The antibody Fv studied here covers a patch of N-acetylmuramoyl-L-alanine amidase from a Clostridiales bacterium, where a helix bearing acidic side chains lies beside loops that present a tryptophan.

Target sequence: MVKVFLNPSNQDYNDYVGGGNEEEYMNLIVDAMIPYLRASGIQFERSSPWESLTEVIERTNEEPFDYVLSLQSASAPPDLAEMLRGPEVYFYAFSHRGRAAAQLVESNLKAIYPQPNLVSSIPNKTSRILRDAPRPSVLVNVGYHDNATDAQWIRENIDTIARQLVLSISEYLGTPFVDIGETDLFGRRSLNKMGVL

Starting antibody: VH: QVQLQESGPGLVKPSETLSLTCTVSGYSIRLASSLNWIRQPFGKGLEWMGYIYSAELTNFNPSLKNRVTISRDTSKNQFSLKLSSVTAADTAVYYCARIRKRGDTDYWGQGTTVTVSS VL: DIQMTQSPSSLSASVGDRVTITCRASQDISKNLNWYQQKPGKAPKLLIYYTSNLGSGVPSRFSGSGSGTDYTFTISSLQPEDIATYFCQQDYSPPFTFGGGTKLEIK

Modelled complex:
């Protein structure tokens, strides 16, 4: 079966406009991905908040992962604070697999982001998780946490973002995506949305 | 304000399973942070037993030889400790704590004493 | 496991004194070292995190320093309310480990 590696940011000092921090929201997104991954038959491992980037990279290379997904949010340079927004999907510049995977993520995030033209996929030559992890490896800046609109969008769309990320993984891997619908406040599935009675 | 409170039996017989629950108020345990159990034998130092972090990510002290399980119930805003096959050496004060890496504030329960005695 | 060796194990000092407690890790912990205060019958209270940052609401007479394997906790002017046991703790990697504690008394 296919197996993926999930690497949410553990940065708890990058505060969001309006409350919360990067670690909290990236881990909420990964938590919301888990039911979709399980329903879609995708096995996964997840980074520990106490692991260094070097240790994460080593783990991604200790067995044959089919996809590596890293999640973070960004801030603008101080002179541009609050002026940048929109998801950014990074891939290793010389990876055809990374480019293909990133373009699927870009496409699926465009479907839910209020200004689709601000969603982009961007080649990168220097990120260690992109360069040294198994292919494909994709690094998603979900949005700008110093931008009030992006901070609110991320906070309000945890499940929707998670759904699109798993859909993107399934499309890249050629596996069936199972849409489980929205969860209630306590994590229970809505059986009515799944057409089950 | 964030508050943590341990509950469970104060007396456990040798070879049985110690089971404690931490009830959290003022903070949703669904949010990422480490939810820890730490114990302290009377007059002795502190021993970290393990954490649960986000959904299902756990880490346990190897010195406890796989006797530890930590789980959470987000619907009740609680997380729990089970320690199997207890002996008199497991007699201690048990604390639950919400701890953030490089956070300026921890939240600890008041502690609960568990005595292992026949 | 990363062992934390804390000294002294007990200490008696006068109000106004400068108090110093040391902690040595069995390997480099890259400043991932916290200091806790514990009063009798109470849970530990975070005083210092990441070597030198004051915890929320912690008085400025408390400070920490160090790097690599060697760390120091200082009370610049001891107060009567500082009677407690003090613990260092590493959060570099699990299992997280505590020093043996320093029982501080006022003479």
């Amino acid at each position: 079966m296919v197996k993926v590696f999930l690497n949410p940011s553990n940065q708890d000092y990058n505060d969001y406009v309006g409350g919360g921090n990067e670690e909290e929201y990236m881990n909420l997104i990964v938590d919301a991905m888990i039911p979709y991954l399980r329903a879609s038959g995708i096995q996964f491992e997840r980074s520990s908040p106490w692991e260094s980037l070097t240790e994460v990279i080593e783990r991604t290379n200790e067995e044959p992962f089919d996809y590596v997904l890293s999640l973070q949010s960004a801030s603008a340079p101080p002179d541009l604070a609050e002026m940048l927004r929109g998801p950014e999907v990074y891939f290793y510049a010389f990876s055809h697999r990374g480019r293909a995977a990133a373009q699927l993520v870009e496409s699926n995030l465009k479907a839910i982001y209020p200004q689709p033209n601000l969603v982009s996929s961007i080649p990168n030559k220097t990120s260690r998780i992109l360069r040294d992890a198994p292919r494909p490896s994709v690094l998603v800046n979900v949005g700008y946490h110093d931008n009030a609109t992006d901070a609110q969008w991320i906070r309000e769309n945890i499940d929707t973002i998670a759904r699109q990320l798993v859909l993107s993984i399934s499309e890249y891997l050629g596996t069936p995506f199972v849409d489980i619908g929205e969860t209630d406040l306590f994590g229970r599935r809505s059986l009515n949305k799944m057409g089950v009675l | 304000q964030v508050q943590l409170q341990e509950s469970g039996p104060g007396l456990v017989k040798p070879s049985e399973t110690l089971s404690l629950t931490c009830t959290v108020s003022g903070y949703s345990i669904r949010l990422a942070s480490s939810l820890n159990w730490i114990r302290q034998p009377f007059g002795k130092g502190l021993e970290w037993m393990g954490y649960i972090y986000s959904a299902e990510l756990t880490n346990f002290n190897p010195s406890l030889k796989n006797r530890v399980t930590i789980s959470r119930d987000t619907s009740k805003n609680q997380f729990s400790l089970k320690l199997s096959s207890v002996t008199a050496a497991d007699t201690a004060v048990y604390y639950c704590a919400r701890i953030r890496k490089r956070g300026d504030t921890d939240y600890w329960g008041q502690g609960t004493t568990v005595t292992v005695s026949s | 496991d990363i062992q934390m060796t804390q000294s002294p194990s007990s200490l008696s000092a006068s109000v106004g004194d400068r108090v110093t407690i040391t902690c040595r890790a069995s390997q480099d912990i890259s400043k991932n070292l916290n200091w806790y205060q514990q009063k009798p019958g109470k849970a530990p209270k975070l005083l210092i995190y990441y070597t030198s940052n004051l915890g929320s609401g912690v008085p400025s007479r408390f400070s920490g320093s160090g790097s690599g394997t060697d760390y120091t906790f200082t009370i610049s002017s001891l107060q009567p309310e500082d009677i407690a046991t003090y613990f260092c703790q590493q959060d570099y990697s699990p299992p997280f480990t505590f020093g043996g504690g320093t029982k501080l008394e006022i003479k």

Residues are numbered sequentially along each chain. All structures and binding outcomes here are computed, not measured.

At the start, both antibody chains gather around target Trp50, while the first two heavy-chain binding loops, CDR-H1 and CDR-H2, meet the helix. Each mutant is made from the best design so far, called the template.

## Mutant 1: heavy-chain Ser54 to Gly

Ser54, in CDR-H2, only grazes target Asn27, Asp31 and Arg46. Does changing it to Gly compromise predicted binding? No, it improves it, and this mutant becomes the template.

Gly54 hardly touches the target, but heavy-chain Glu56 now rests against target Ile34, while light-chain Pro94 leaves target Trp50. Removing the side chain may give the loop room or flexibility to settle.

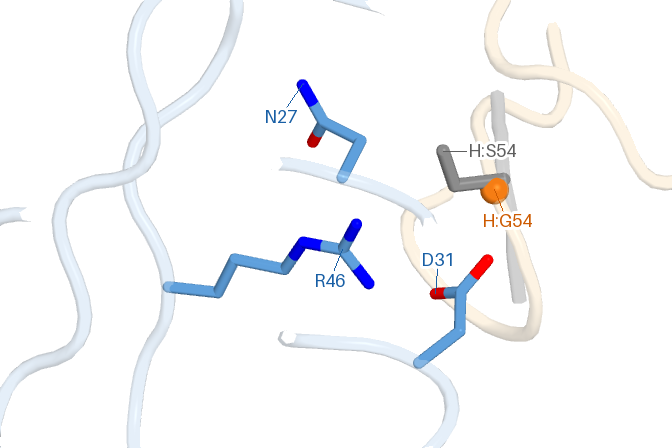
Heavy-chain Ser54 (gray) to Gly (orange), with target Asn27, Asp31 and Arg46 in blue. The close-ups each come from a single predicted structure, whose polar contacts are dashed; the text follows the consensus of the predictions, so the two can differ.

## Mutant 2: heavy-chain Ala55 to Ile

Ala55, next along CDR-H2, lies against target Asp31 and hydrogen-bonds to it through the backbone. What is the expected effect of Ile? It is expected to diminish binding, so Ala stays.

Both interactions survive, so the contacts do not explain the loss. A branched side chain may fit this loop less comfortably.

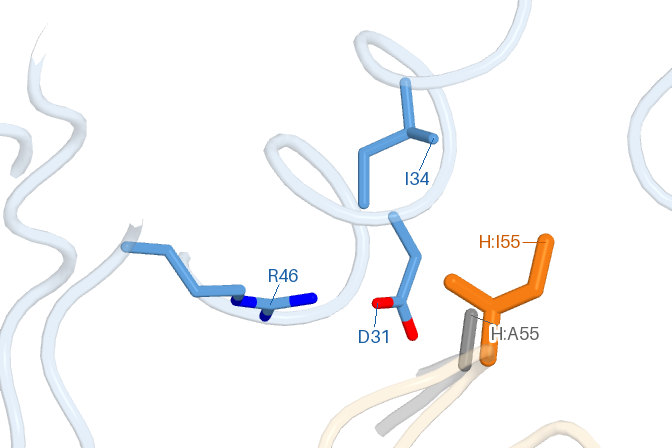
Heavy-chain Ala55 to Ile, with target Asp31, Ile34 and Arg46.

## Mutant 3: heavy-chain Gly54 to Lys

Gly54 brushes target Asp31 and Arg46. Is Lys likely to strengthen binding? No, it is predicted to weaken it greatly, and Gly stays.

The model cannot place this mutant reliably, leaving no contacts to interpret. Lys could in principle pair with the aspartate, but there may be no room for it.

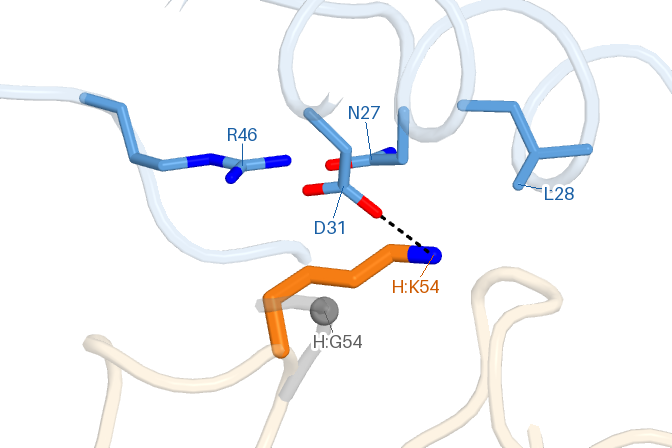
Heavy-chain Gly54 to Lys, with target Asn27, Leu28, Asp31 and Arg46.

## Mutant 4: heavy-chain Leu57 to His

Leu57, in CDR-H2, rests on target Ser48. Gain, loss or no change from His? A large predicted loss, so Leu remains.

His57 scarcely reaches that serine, and heavy-chain Glu56 loses its contact with target Ile34. The flat, polar ring may support this stretch of loop less well than leucine.

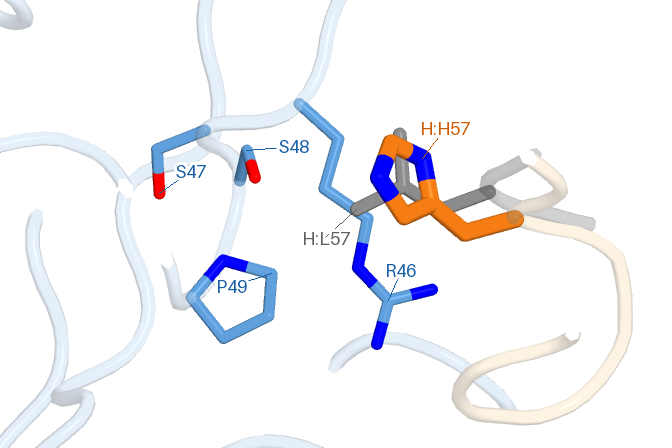
Heavy-chain Leu57 to His, with target Arg46, Ser47, Ser48 and Pro49.

## Mutant 5: heavy-chain Gly103 to Arg

Gly103, in CDR-H3, has no lasting contact with the target. Does Arg reduce predicted binding? No, it increases it, and the change is carried forward.

Arg103 lies against target Asp12 and Tyr13 and forms a salt bridge with the aspartate. Its length and positive charge probably let it engage an acidic loop that glycine cannot reach.

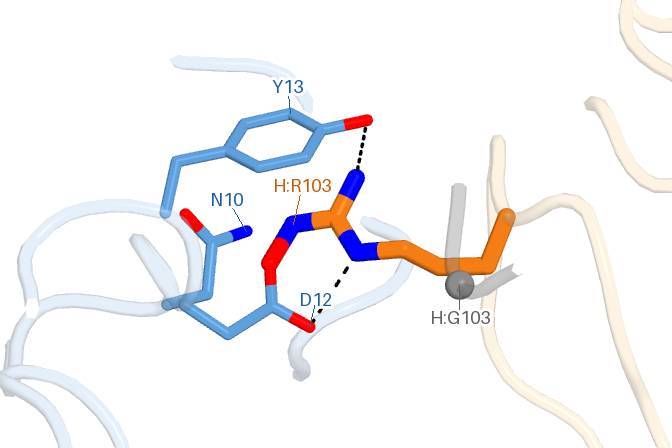
Heavy-chain Gly103 to Arg, with target Asn10, Asp12 and Tyr13.

## Mutant 6: heavy-chain Arg102 to Ser

Arg102, also in CDR-H3, just skims target Tyr13. Does Ser compromise binding relative to the template? No, the prediction roughly matches it, and the template keeps Arg.

Ser102 sits against that tyrosine and makes a backbone hydrogen bond to it, but heavy-chain Arg103 loses its packing and salt bridge with target Asp12. These effects may cancel.

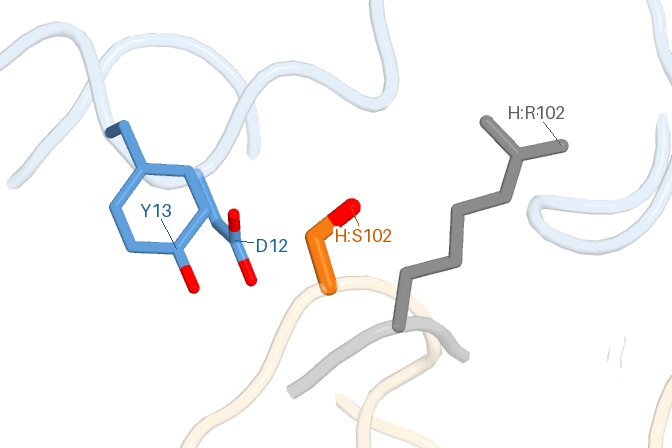
Heavy-chain Arg102 to Ser, with target Asp12 and Tyr13.

## Mutant 7: heavy-chain Leu31 to Phe

Leu31, in CDR-H1, leans on Glu24 and Leu28 of the target helix. What should we expect from Phe? It is expected to enhance binding, and it joins the template.

Phe31 touches the same residues, so no new partner explains the gain. Its broad ring may cover the nonpolar parts of this surface more fully.

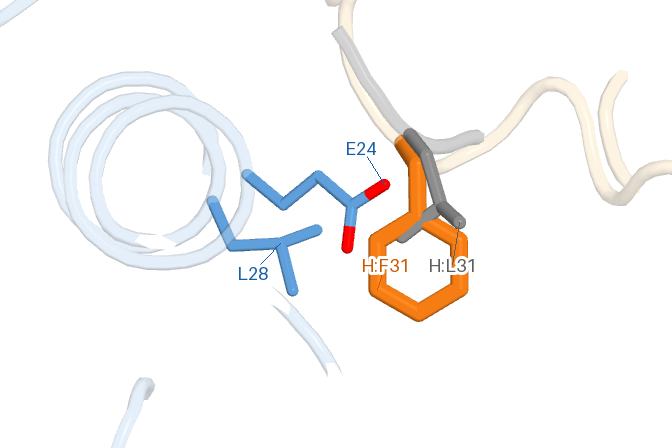
Heavy-chain Leu31 to Phe, with target Glu24 and Leu28.

## Mutant 8: heavy-chain Gly54 to Tyr

Gly54 still makes only glancing contact with target Asp31 and Arg46. Is Tyr likely to strengthen binding? No, predicted binding falls sharply, and the change is dropped.

No dependable bound arrangement emerges. As with Lys, crowding between CDR-H2 and the helix is a plausible cause.

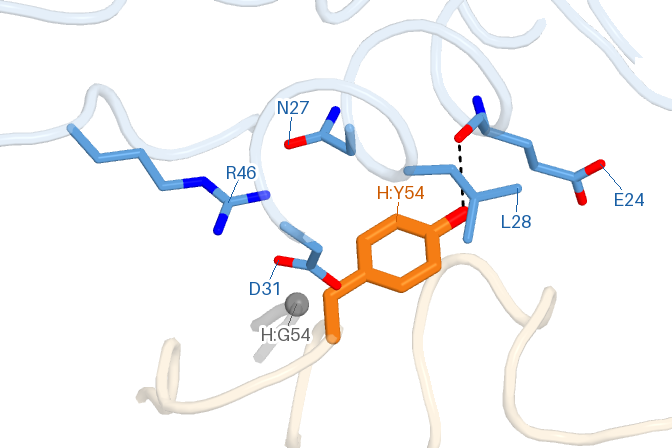
Heavy-chain Gly54 to Tyr, with target Glu24, Asn27, Leu28, Asp31 and Arg46.

## Mutant 9: heavy-chain Tyr53 to Pro

Tyr53, in CDR-H2, hydrogen-bonds to target Glu23 and Asn27 and nestles against both, as well as target Pro49. Gain, loss or no change from Pro? A large computed loss, so Tyr stays.

The modelled complex is too uncertain to read. Proline lacks the aromatic ring and hydroxyl and restricts the backbone, so it probably removes an anchor and may distort the loop.

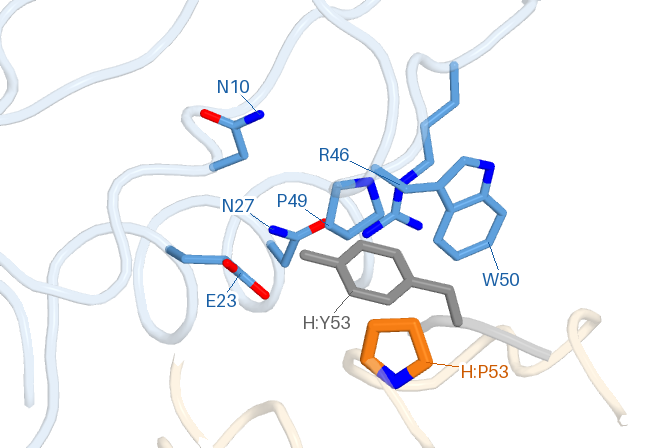
Heavy-chain Tyr53 to Pro, with target residues including Glu23, Asn27, Pro49 and Trp50.

## Mutant 10: heavy-chain Gly54 to Ser

This change restores the starting residue where Gly54 lightly touches target Asp31 and Arg46. Does it reduce predicted binding? Yes, it does, and Gly is retained.

Ser54 gains a hydrogen bond to target Arg46, but heavy-chain Leu57 comes away from target Ser48. Even a small side chain here seems to cost more in loop fit than a hydrogen bond repays.

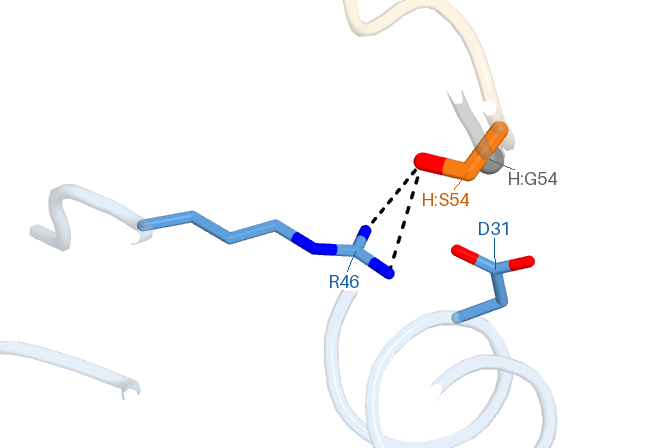
Heavy-chain Gly54 to Ser, with target Asp31 and Arg46.

## Mutant 11: light-chain Asp91 to His

In the template, Asp91 of CDR-L3 has only faint contact with target Trp50. Does His compromise binding? No, it is a predicted improvement and becomes the template.

His91 packs against the tryptophan, which probably suits a ring better than a carboxylate. The heavy-chain contacts shift too: Arg100 gains a salt bridge to target Glu24, and Lys101 touches target Asp12 and hydrogen-bonds to the backbone of target Asn10. Meanwhile, heavy-chain Phe31 leaves target Glu24, and heavy-chain Arg72 and Arg103 lose salt bridges to target Asp31 and Asp12, respectively. The benefit may therefore not be purely local.

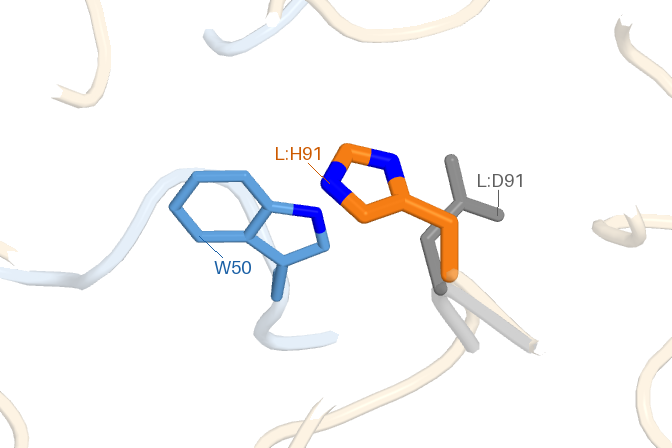
Light-chain Asp91 to His, with target Trp50 and the previous antibody overlaid on the new pose.

## Mutant 12: heavy-chain Gly54 to Tyr

In the updated template, Gly54 grazes only target Asp31. What is the expected effect of Tyr in this setting? It is expected to diminish binding severely, so Gly stays.

This time Tyr54 lies against target Glu24 and Asn27. Heavy-chain Glu56 loses contact with target Phe44 and swaps its salt bridge from target Arg46 to Arg38, suggesting that the ring fits only by displacing the loop.

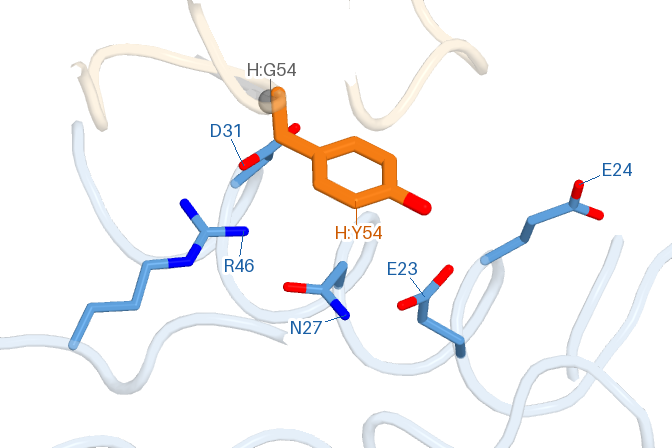
Heavy-chain Gly54 to Tyr, with target Glu23, Glu24, Asn27, Asp31 and Arg46.

## Mutant 13: heavy-chain Arg100 to Gly

Arg100, in CDR-H3, forms a salt bridge with target Glu24. Is Gly likely to strengthen binding? No, it is predicted to be about neutral, and the template is unchanged.

Gly100 makes no stable contact, but heavy-chain Lys101 gains a salt bridge to target Asp12, and heavy-chain Arg102 gains packing and a backbone hydrogen bond with target Tyr13. The neighbours appear to compensate.

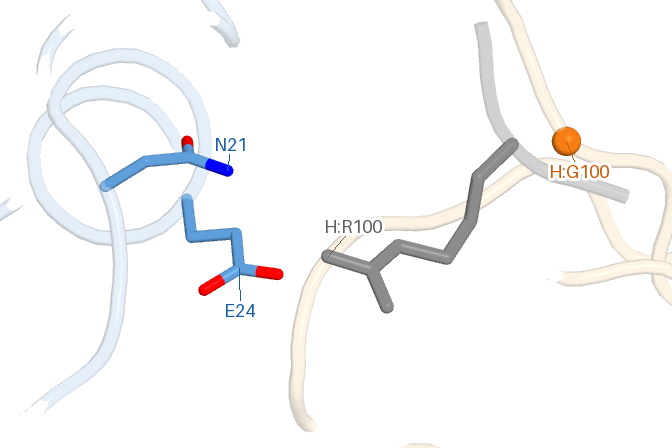
Heavy-chain Arg100 to Gly, with target Asn21 and Glu24.

## Mutant 14: heavy-chain Leu57 to Arg

Leu57 now rests against target Arg46 and Ser48. Gain, loss or no change from Arg? A large predicted loss, so Leu is kept.

Arg57 hydrogen-bonds to the backbone of target Ser47 but presses against target Arg46, bringing positive charges together. Heavy-chain Ala55 and Glu56 lose their holds on target Asp31 and Ile34, respectively. Repulsion may unseat CDR-H2, outweighing new CDR-H1 contacts with target Glu24 and Tyr25. Since His also fares badly, losing leucine's nonpolar shape probably matters too.

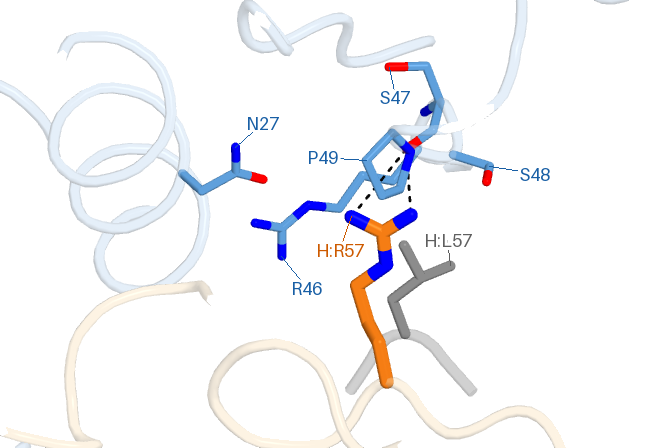
Heavy-chain Leu57 to Arg, with target residues including Arg46, Ser47 and Ser48.

## What the target wants

The best design overall is mutant 11: VH: QVQLQESGPGLVKPSETLSLTCTVSGYSIRFASSLNWIRQPFGKGLEWMGYIYGAELTNFNPSLKNRVTISRDTSKNQFSLKLSSVTAADTAVYYCARIRKRRDTDYWGQGTTVTVSS VL: DIQMTQSPSSLSASVGDRVTITCRASQDISKNLNWYQQKPGKAPKLLIYYTSNLGSGVPSRFSGSGSGTDYTFTISSLQPEDIATYFCQQHYSPPFTFGGGTKLEIK

It combines heavy-chain Leu31 to Phe, Ser54 to Gly and Gly103 to Arg with light-chain Asp91 to His. Its interface is confidently modelled, and its predicted binding is far better than the starting antibody's.

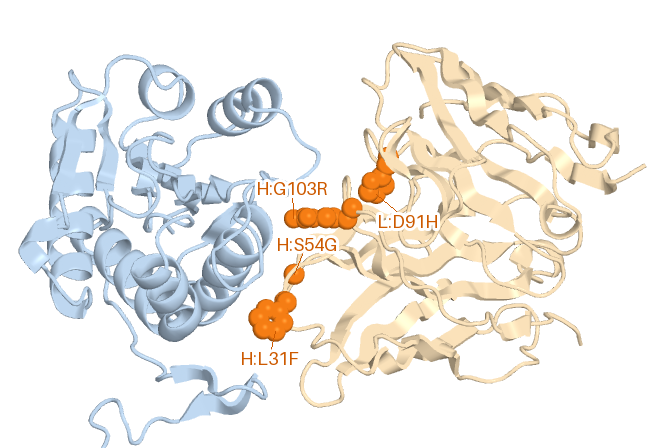
The final complex, with the target pale blue, the antibody pale orange and the changed side chains as orange spheres.

The predictions favor a close-fitting heavy-chain CDR-H2. Tyr53 hydrogen-bonds to target Glu23 and Asn27, Gly54 and Ala55 stay small beside target Asp31, and acidic Glu56 and nonpolar Leu57 meet target Arg46. They also favor rings at heavy-chain 31, against target Leu28, and at light-chain 91, which joins heavy-chain Tyr51 and light-chain Phe96 around target Trp50.

In heavy-chain CDR-H3, they favor a long, positive side chain at 103, where Arg ends up pairing with target Asp15 and bonding to the backbone of target Asp12. The arginines at heavy-chain 100 and 102 each appear replaceable.

The heavy-chain changes to avoid, on these predictions, are adding a side chain at 54, branched bulk at 55, proline at 53, and a polar or positive residue at 57.